Biochemist: Which surface of the target, a bacterial acylphosphatase, does this nanobody cover?

Structural biologist: Mainly one helix, plus a little of the neighbouring strands. Structures and outcomes alike come from comparing computed models, not from measurements.

Biochemist: The target sequence is MKAYHLLIKGHVQGVGYRNAMEWTAHRLGVKGWVRNRKEGTVEAVVEGNDASVARLLKWCWQGPPNAYVTAIEETEQAPEGLQGFVRKPTV

The starting binder is EVKLVESGGGLVQPGGSLRLSCAASGSLSSLIIVGWYRQTPGKQRDLVADIVGEIFIFYGDSVKGRFTISRDNTKNTVYLQMNSLKPEDTAVYYCYGFRLSSGAYWGQGTQVTVSS

The two are predicted to dock like this:
Amino acid sequence: MKAYHLLIKGHVQGVGYRNAMEWTAHRLGVKGWVRNRKEGTVEAVVEGNDASVARLLKWCWQGPPNAYVTAIEETEQAPEGLQGFVRKPTV
Amino acid sequence: EVKLVESGGGLVQPGGSLRLSCAASGSLSSLIIVGWYRQTPGKQRDLVADIVGEIFIFYGDSVKGRFTISRDNTKNTVYLQMNSLKPEDTAVYYCYGFRLSSGAYWGQGTQVTVSS
Repeated sequence: MKAYHLLIKGHVQGVGYRNAMEWTAHRLGVKGWVRNRKEGTVEAVVEGNDASVARLLKWCWQGPPNAYVTAIEETEQAPEGLQGFVRKPTV
Repeated sequence: EVKLVESGGGLVQPGGSLRLSCAASGSLSSLIIVGWYRQTPGKQRDLVADIVGEIFIFYGDSVKGRFTISRDNTKNTVYLQMNSLKPEDTAVYYCYGFRLSSGAYWGQGTQVTVSS
């Protein structure tokens, strides 16, 4: 079981990133949440088994077709027992 | 920085075997996903097999039971043992690695041709 806090940078807002991440997380069985931040980044917490989380992070570097990811800052954290994968309000 | 270099491709008859090797110039252990993709002209790259961490292995449906992926961190090398080769396996095979902090690394590709 692995959990990460992610700050995803680049051209990542207004391109369907959150919808695509939510869909991909559901397909992989990864729990957590995703939101836009006002400074232009996408923030997420992802939690699941090691293989599924690694595969979601690989997807996060690619993103949906119109996205351009330049960096991801990842910080490992303790799993919180999150259920589902949801979008949260912009902050 | 990681560079990936494939070797072991070539021409083989149907039913034959090949072993592909992928040498990493940096630390292989820093790549949380390592694996092999293949591509035929005009098509997108297809996942053949990968390893997540040390023990989580996935095979594409068309190669299950015929191909075996392994990694040897002491030799900084990823292997793909390909048995019972078919003409449909003809492709350029790419070594692939993924690091959480920097993303994907690709090799240059090695041609595998299965033809009688």

Numbering runs sequentially along each chain, without an antibody scheme. Each design mutates the best binder so far, the template.

First come valine in place of Ser101 and leucine in place of Gly103, in CDR3. Both originals graze target Trp61, and the serine also Glu74. Is binding tightened or loosened?

Structural biologist: Greatly loosened, by the look of the prediction. No reliable binding position emerges. Added bulk may crowd the loop, but either mutation could be responsible.

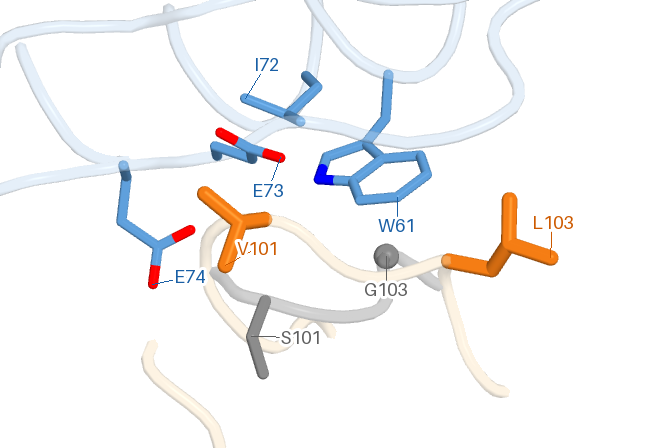
Val101 and Leu103 overlaid on the template's pose near target Trp61 and Glu74, with old side chains gray, new ones orange and target residues blue. Dashes in these pictures mark polar contacts in a single prediction; a bond that most other predictions lack is treated as absent in the text.

Biochemist: Take arginine in place of Ile57, a CDR2 residue without steady target contact, and aspartate in place of Tyr96, which lies against target Lys58 from CDR3. Would the binder hold more firmly?

Structural biologist: Yes, more firmly in the model, and this becomes the template. Asp96 forms a salt bridge with Lys58, while Arg57 finds no lasting partner. The charge pairing is the likelier reason, though it isn't isolated.

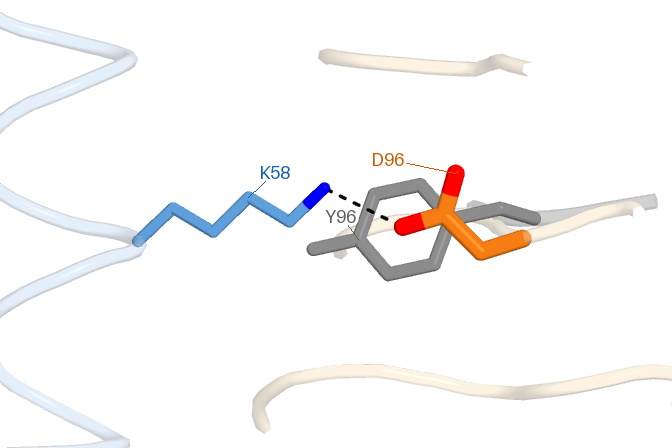
Aspartate in place of Tyr96, beside target Lys58.

Biochemist: How does tryptophan in place of Phe98, with leucine in place of Ser101, rank? In CDR3, Phe98 rests on target Leu57, Lys58 and Trp61, while Ser101 brushes Trp61 and Glu74.

Structural biologist: Far below the template in predicted binding. The model cannot place the binder with confidence. This is another greasy side chain at 101, but the larger ring could also matter.

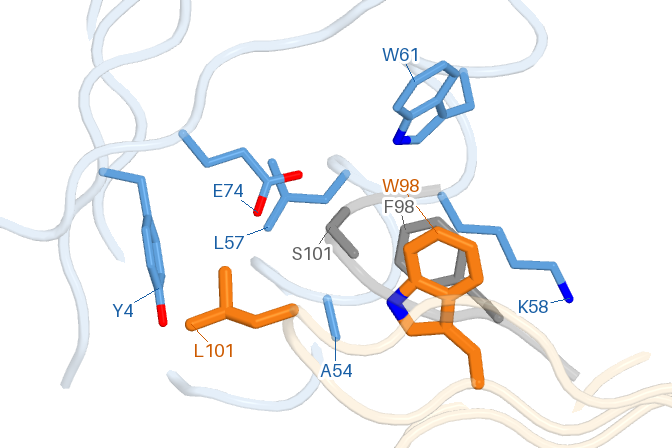
Trp98 and Leu101, with target Leu57, Lys58, Trp61 and Glu74.

Biochemist: Is methionine in place of CDR2's Phe58, with proline in place of Gly103, deleterious? The originals only skim target Arg55 and Trp61, respectively.

Structural biologist: No, it is predicted to be advantageous, and both mutations join the template. Met58 settles against Arg55 and Pro103 against Trp61. Binder Phe56 gains a backbone hydrogen bond to Arg55, while binder Leu100 loses its own to Trp61 and its packing on Glu74. Flexible methionine may follow the arginine better, and proline may stiffen CDR3 while covering the aromatic ring.

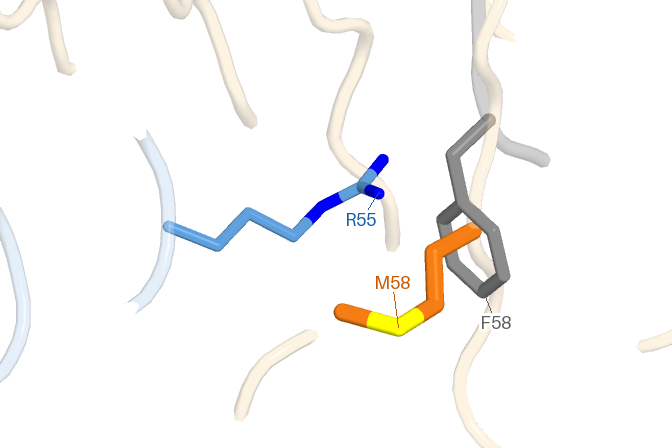
Methionine in place of Phe58, beside target Arg55.

Biochemist: Next in CDR3, methionine in place of Leu100 and valine in place of Ala104. The leucine now lightly touches target Tyr4, Leu57 and Glu74, the alanine Lys58. Up, down or flat?

Structural biologist: Computed binding is flat, so the template stays. Met100 packs against Tyr4 and Leu57, and Val104 against Lys58, yet the closer contact brings no evident benefit.

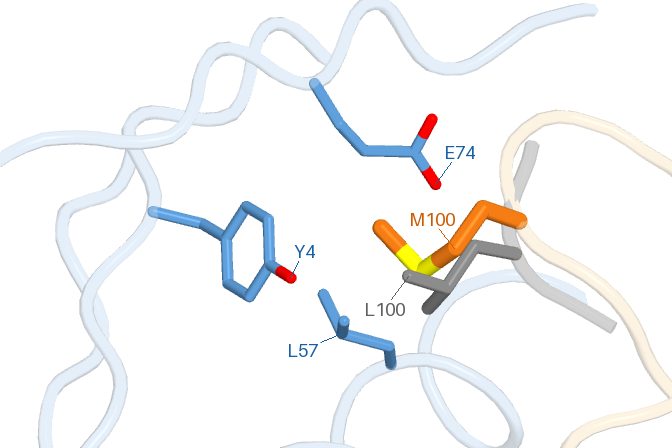
Methionine in place of Leu100, with target Tyr4, Leu57 and Glu74.

Biochemist: Now tyrosine in place of Asp50, CDR2's salt bridge to target Arg55, and arginine in place of Leu100, which skims Tyr4, Leu57 and Glu74. Tighter or looser?

Structural biologist: Much looser, the model suggests, with no dependable arrangement of the complex. Tyrosine cannot supply the negative charge, and arginine may suit that partly hydrophobic patch poorly.

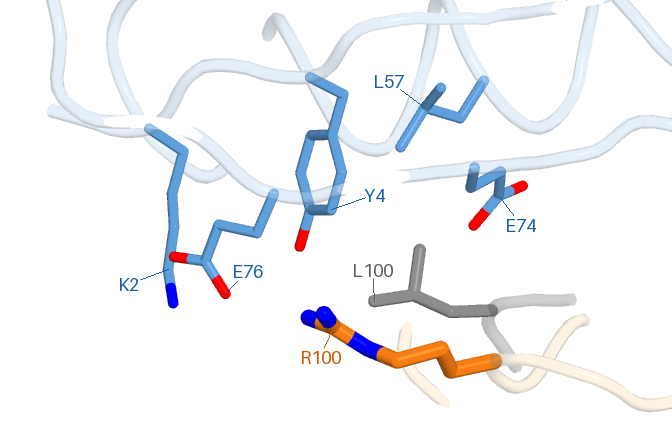
Arg100 overlaid on the template's pose, near target Tyr4, Leu57 and Glu74.

Biochemist: Would methionine in place of Val52 and tyrosine in place of Phe98 give a firmer hold? CDR2's valine sits against target Ala51 and Arg55, the phenylalanine against Leu57, Lys58 and Trp61.

Structural biologist: No, the predicted hold is far weaker. Met52 touches the target's Asp50, Ala51 and Ala54 but leaves Arg55. Tyr98 keeps Leu57 and Lys58 but loses Trp61. Either the longer chain or the added hydroxyl might disturb a close fit.

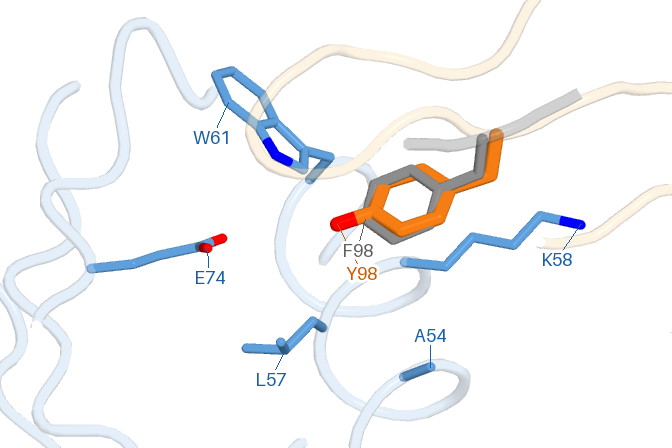
Tyrosine in place of Phe98, with target Leu57, Lys58 and Trp61.

Biochemist: Where does lysine in place of both Val52 and Ser101 rank? The valine meets target Ala51 and Arg55; the serine just reaches Trp61 and Glu74.

Structural biologist: Far below the template, as computed, and without a trustworthy binding position. Lys52 would bring positive charge next to Arg55, a plausible but unproven cause.

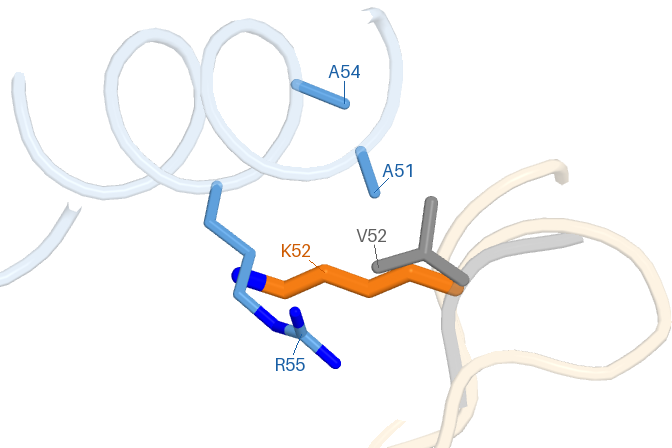
Lys52 overlaid on the template's pose, near target Ala51, Ala54 and Arg55.

Biochemist: Is tyrosine in place of Asp50, with isoleucine in place of Val52, deleterious? The aspartate pairs with target Arg55, and the valine touches Arg55 and Ala51.

Structural biologist: Yes, severely so in the prediction, which again leaves the binder's placement uncertain. Both designs with Tyr50 fare badly, suggesting the salt bridge matters, although each carries a second mutation.

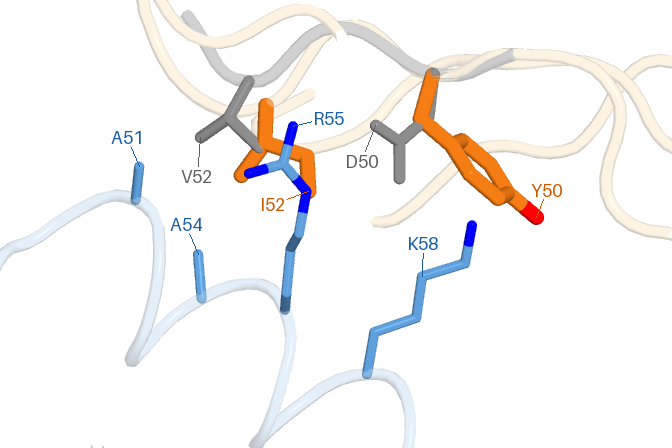
Tyr50 and Ile52 overlaid on the template's pose, near target Ala51 and Arg55.

Biochemist: Consider glutamate in place of Asp96, the partner of target Lys58, and aspartate in place of Ser101, which grazes Trp61 and Glu74. Up, down or flat?

Structural biologist: Predicted binding is sharply down, and no convincing complex appears. Glutamate keeps the charge but may be too long, while Asp101 may repel Glu74.

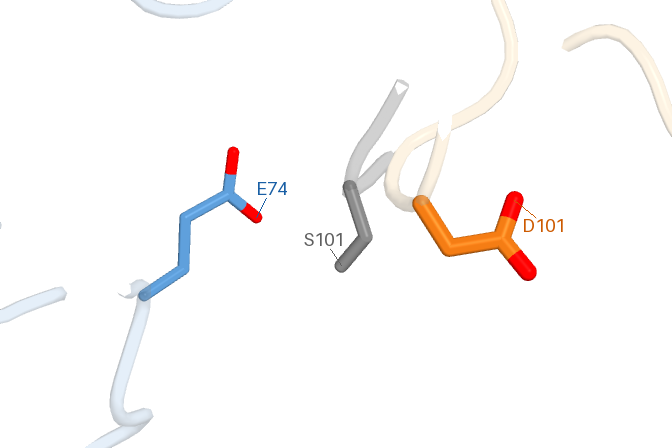
Asp101 overlaid on the template's pose, near target Glu74.

Biochemist: Then aspartate in place of Phe56, and lysine in place of Ser101. CDR2's phenylalanine touches target Ala51 and hydrogen-bonds to Arg55 through the backbone; the serine skims Trp61 and Glu74. Tightened or loosened?

Structural biologist: Tightened, judging by the model, and this is the new template. Asp56 keeps both interactions and adds a salt bridge to Arg55, the probable source of the gain. Lys101 remains in only light contact. Its acceptance here points to Lys52 as the trouble in the double-lysine design.

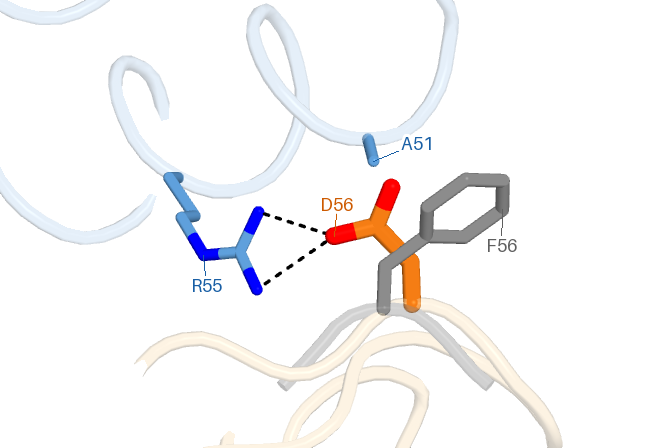
Aspartate in place of Phe56, with target Ala51 and Arg55.

Biochemist: Would glutamate in place of Ile33 and tyrosine in place of Asp96 grip more firmly? CDR1's isoleucine spans target Ala54, Arg55 and Lys58, and the aspartate pairs with Lys58.

Structural biologist: No, far less firmly, by prediction. Glu33 takes over the salt bridge to Lys58 but gives up Ala54 and Arg55, while Tyr96 simply leans on the lysine. Relocating the charge apparently cannot make up for the lost contacts.

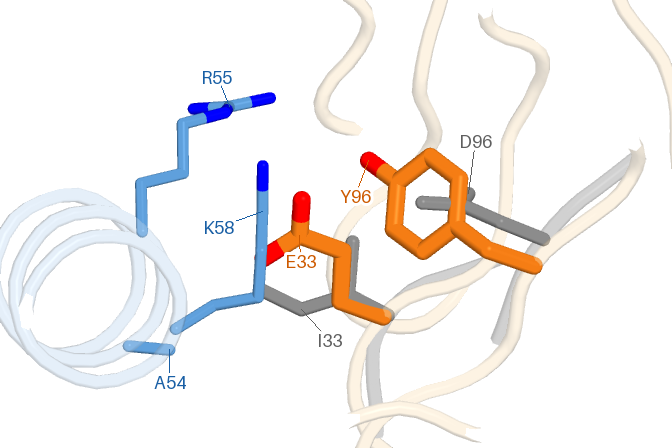
Glu33 and Tyr96, with target Ala54, Arg55 and Lys58.

Biochemist: Keep Asp96, then. How does glutamate in place of Ile33, that same contact with three helix residues, rank alongside lysine in place of Ser102, which brushes target Trp61 from CDR3?

Structural biologist: Far below the template in modelled binding. Glu33 again trades broad packing for a salt bridge to Lys58. Lys102 still only brushes Trp61, and binder Lys101 gains a backbone hydrogen bond to target Glu74. Losing the isoleucine looks like the shared problem.

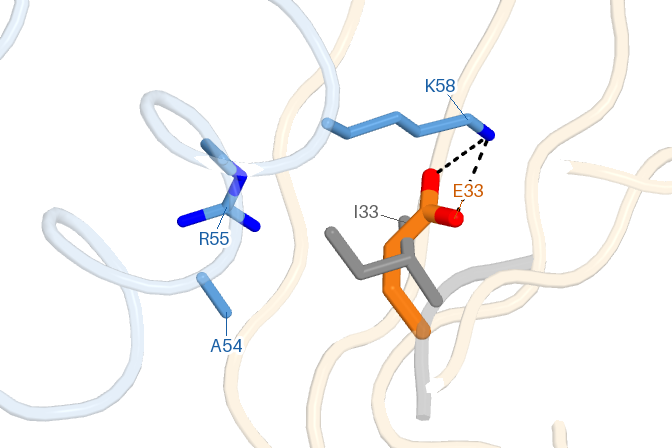
Glutamate in place of Ile33, with target Ala54, Arg55 and Lys58.

Biochemist: Is valine in place of Met58, with tryptophan in place of Phe98, deleterious? The methionine lies along target Arg55, the phenylalanine on Leu57, Lys58 and Trp61.

Structural biologist: No, it is predicted to be neutral, and the template stands. Val58 still meets Arg55, and Trp98 keeps all three partners and adds Ala54. Binder Lys101 and Ser102 gain backbone hydrogen bonds to target Glu74 and Trp61, respectively. Since tryptophan fits here, Leu101 becomes the likelier culprit in their earlier pairing, though the template has since changed.

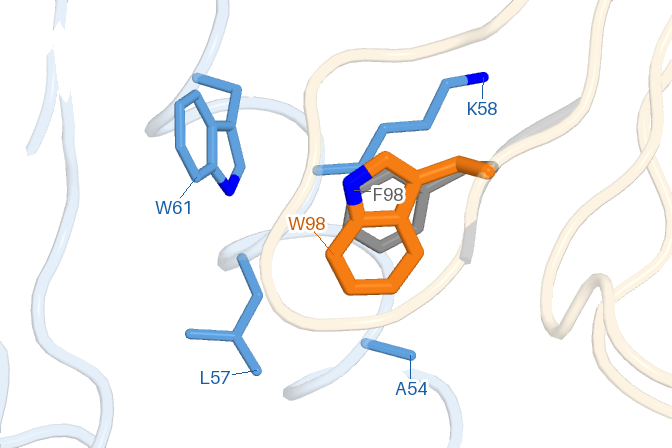
Tryptophan in place of Phe98, with target Ala54, Leu57, Lys58 and Trp61.

Biochemist: In CDR1, lysine in place of Ile32, which grazes target Ala54, and glutamate in place of Ile33, which covers Ala54, Arg55 and Lys58. Up, down or flat?

Structural biologist: Down in the prediction, though less steeply than the other Glu33 designs. Lys32 packs against Ala54, perhaps replacing some lost cover, and the framework's Tyr37 against target Lys58. Glu33 once more pairs with Lys58 but leaves its other partners.

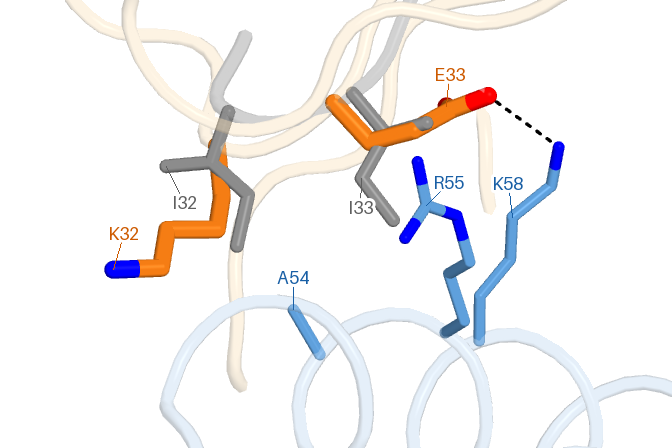
Lys32 and Glu33, with target Ala54, Arg55 and Lys58.

Biochemist: Take leucine in place of Val52 and asparagine in place of Asp56. Both originals touch target Ala51 and Arg55, the aspartate adding a salt bridge and a backbone hydrogen bond to the arginine. Tighter or looser?

Structural biologist: Much looser, it appears from the model. Leu52 keeps the valine's partners, and framework Gln44 now meets target Pro65. Asn56 still hydrogen-bonds to Arg55 but loses the salt bridge and Ala51. The missing charge probably matters, though leucine's bulk may too.

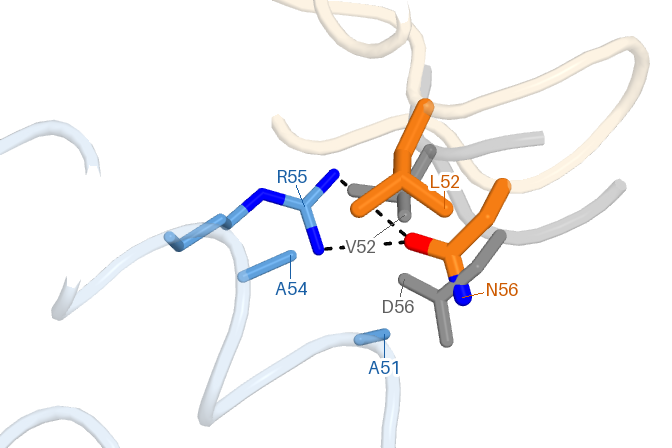
Leu52 and Asn56, with target Ala51, Ala54 and Arg55.

Biochemist: Which design is best overall?

Structural biologist: The template carrying Asp56, Arg57, Met58, Asp96, Lys101 and Pro103. Its predicted binding is far better than the starting binder's, and its interface is confidently modelled.

Its sequence is EVKLVESGGGLVQPGGSLRLSCAASGSLSSLIIVGWYRQTPGKQRDLVADIVGEIDRMYGDSVKGRFTISRDNTKNTVYLQMNSLKPEDTAVYYCDGFRLKSPAYWGQGTQVTVSS

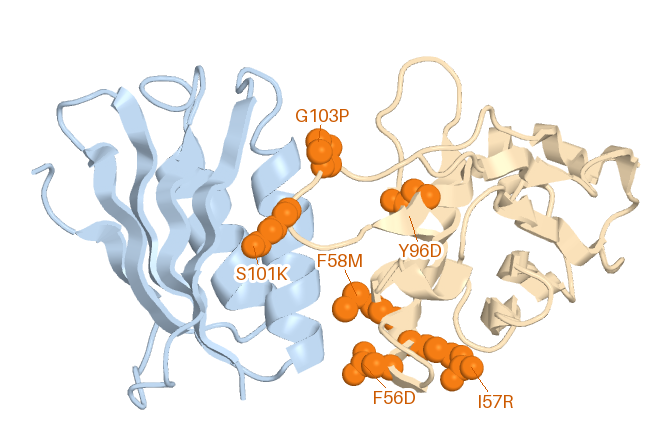
The final complex, target pale blue and binder pale orange, with side chains that differ from the start as orange spheres.

Biochemist: So what does this target want from a binder?

Structural biologist: The predictions favor acids facing the helix's positive charges: binder Asp50 and Asp56 for target Arg55, and Asp96 for target Lys58, which also hydrogen-bonds to binder Tyr37. Around them, they favor hydrophobic packing: Ile33 across the helix, compact Val52 against target Ala51, methionine or valine at 58 against Arg55, phenylalanine or tryptophan at 98 over target Leu57 and Trp61, and Pro103 against Trp61.

They argue against replacing those aspartates, enlarging Val52, putting tyrosine at 98, or placing a greasy or acidic residue at 101. Glutamate at 33 fares poorly every time, suggesting a salt bridge is not worth that much lost packing. Since mutations come in pairs, each single-position preference remains an inference.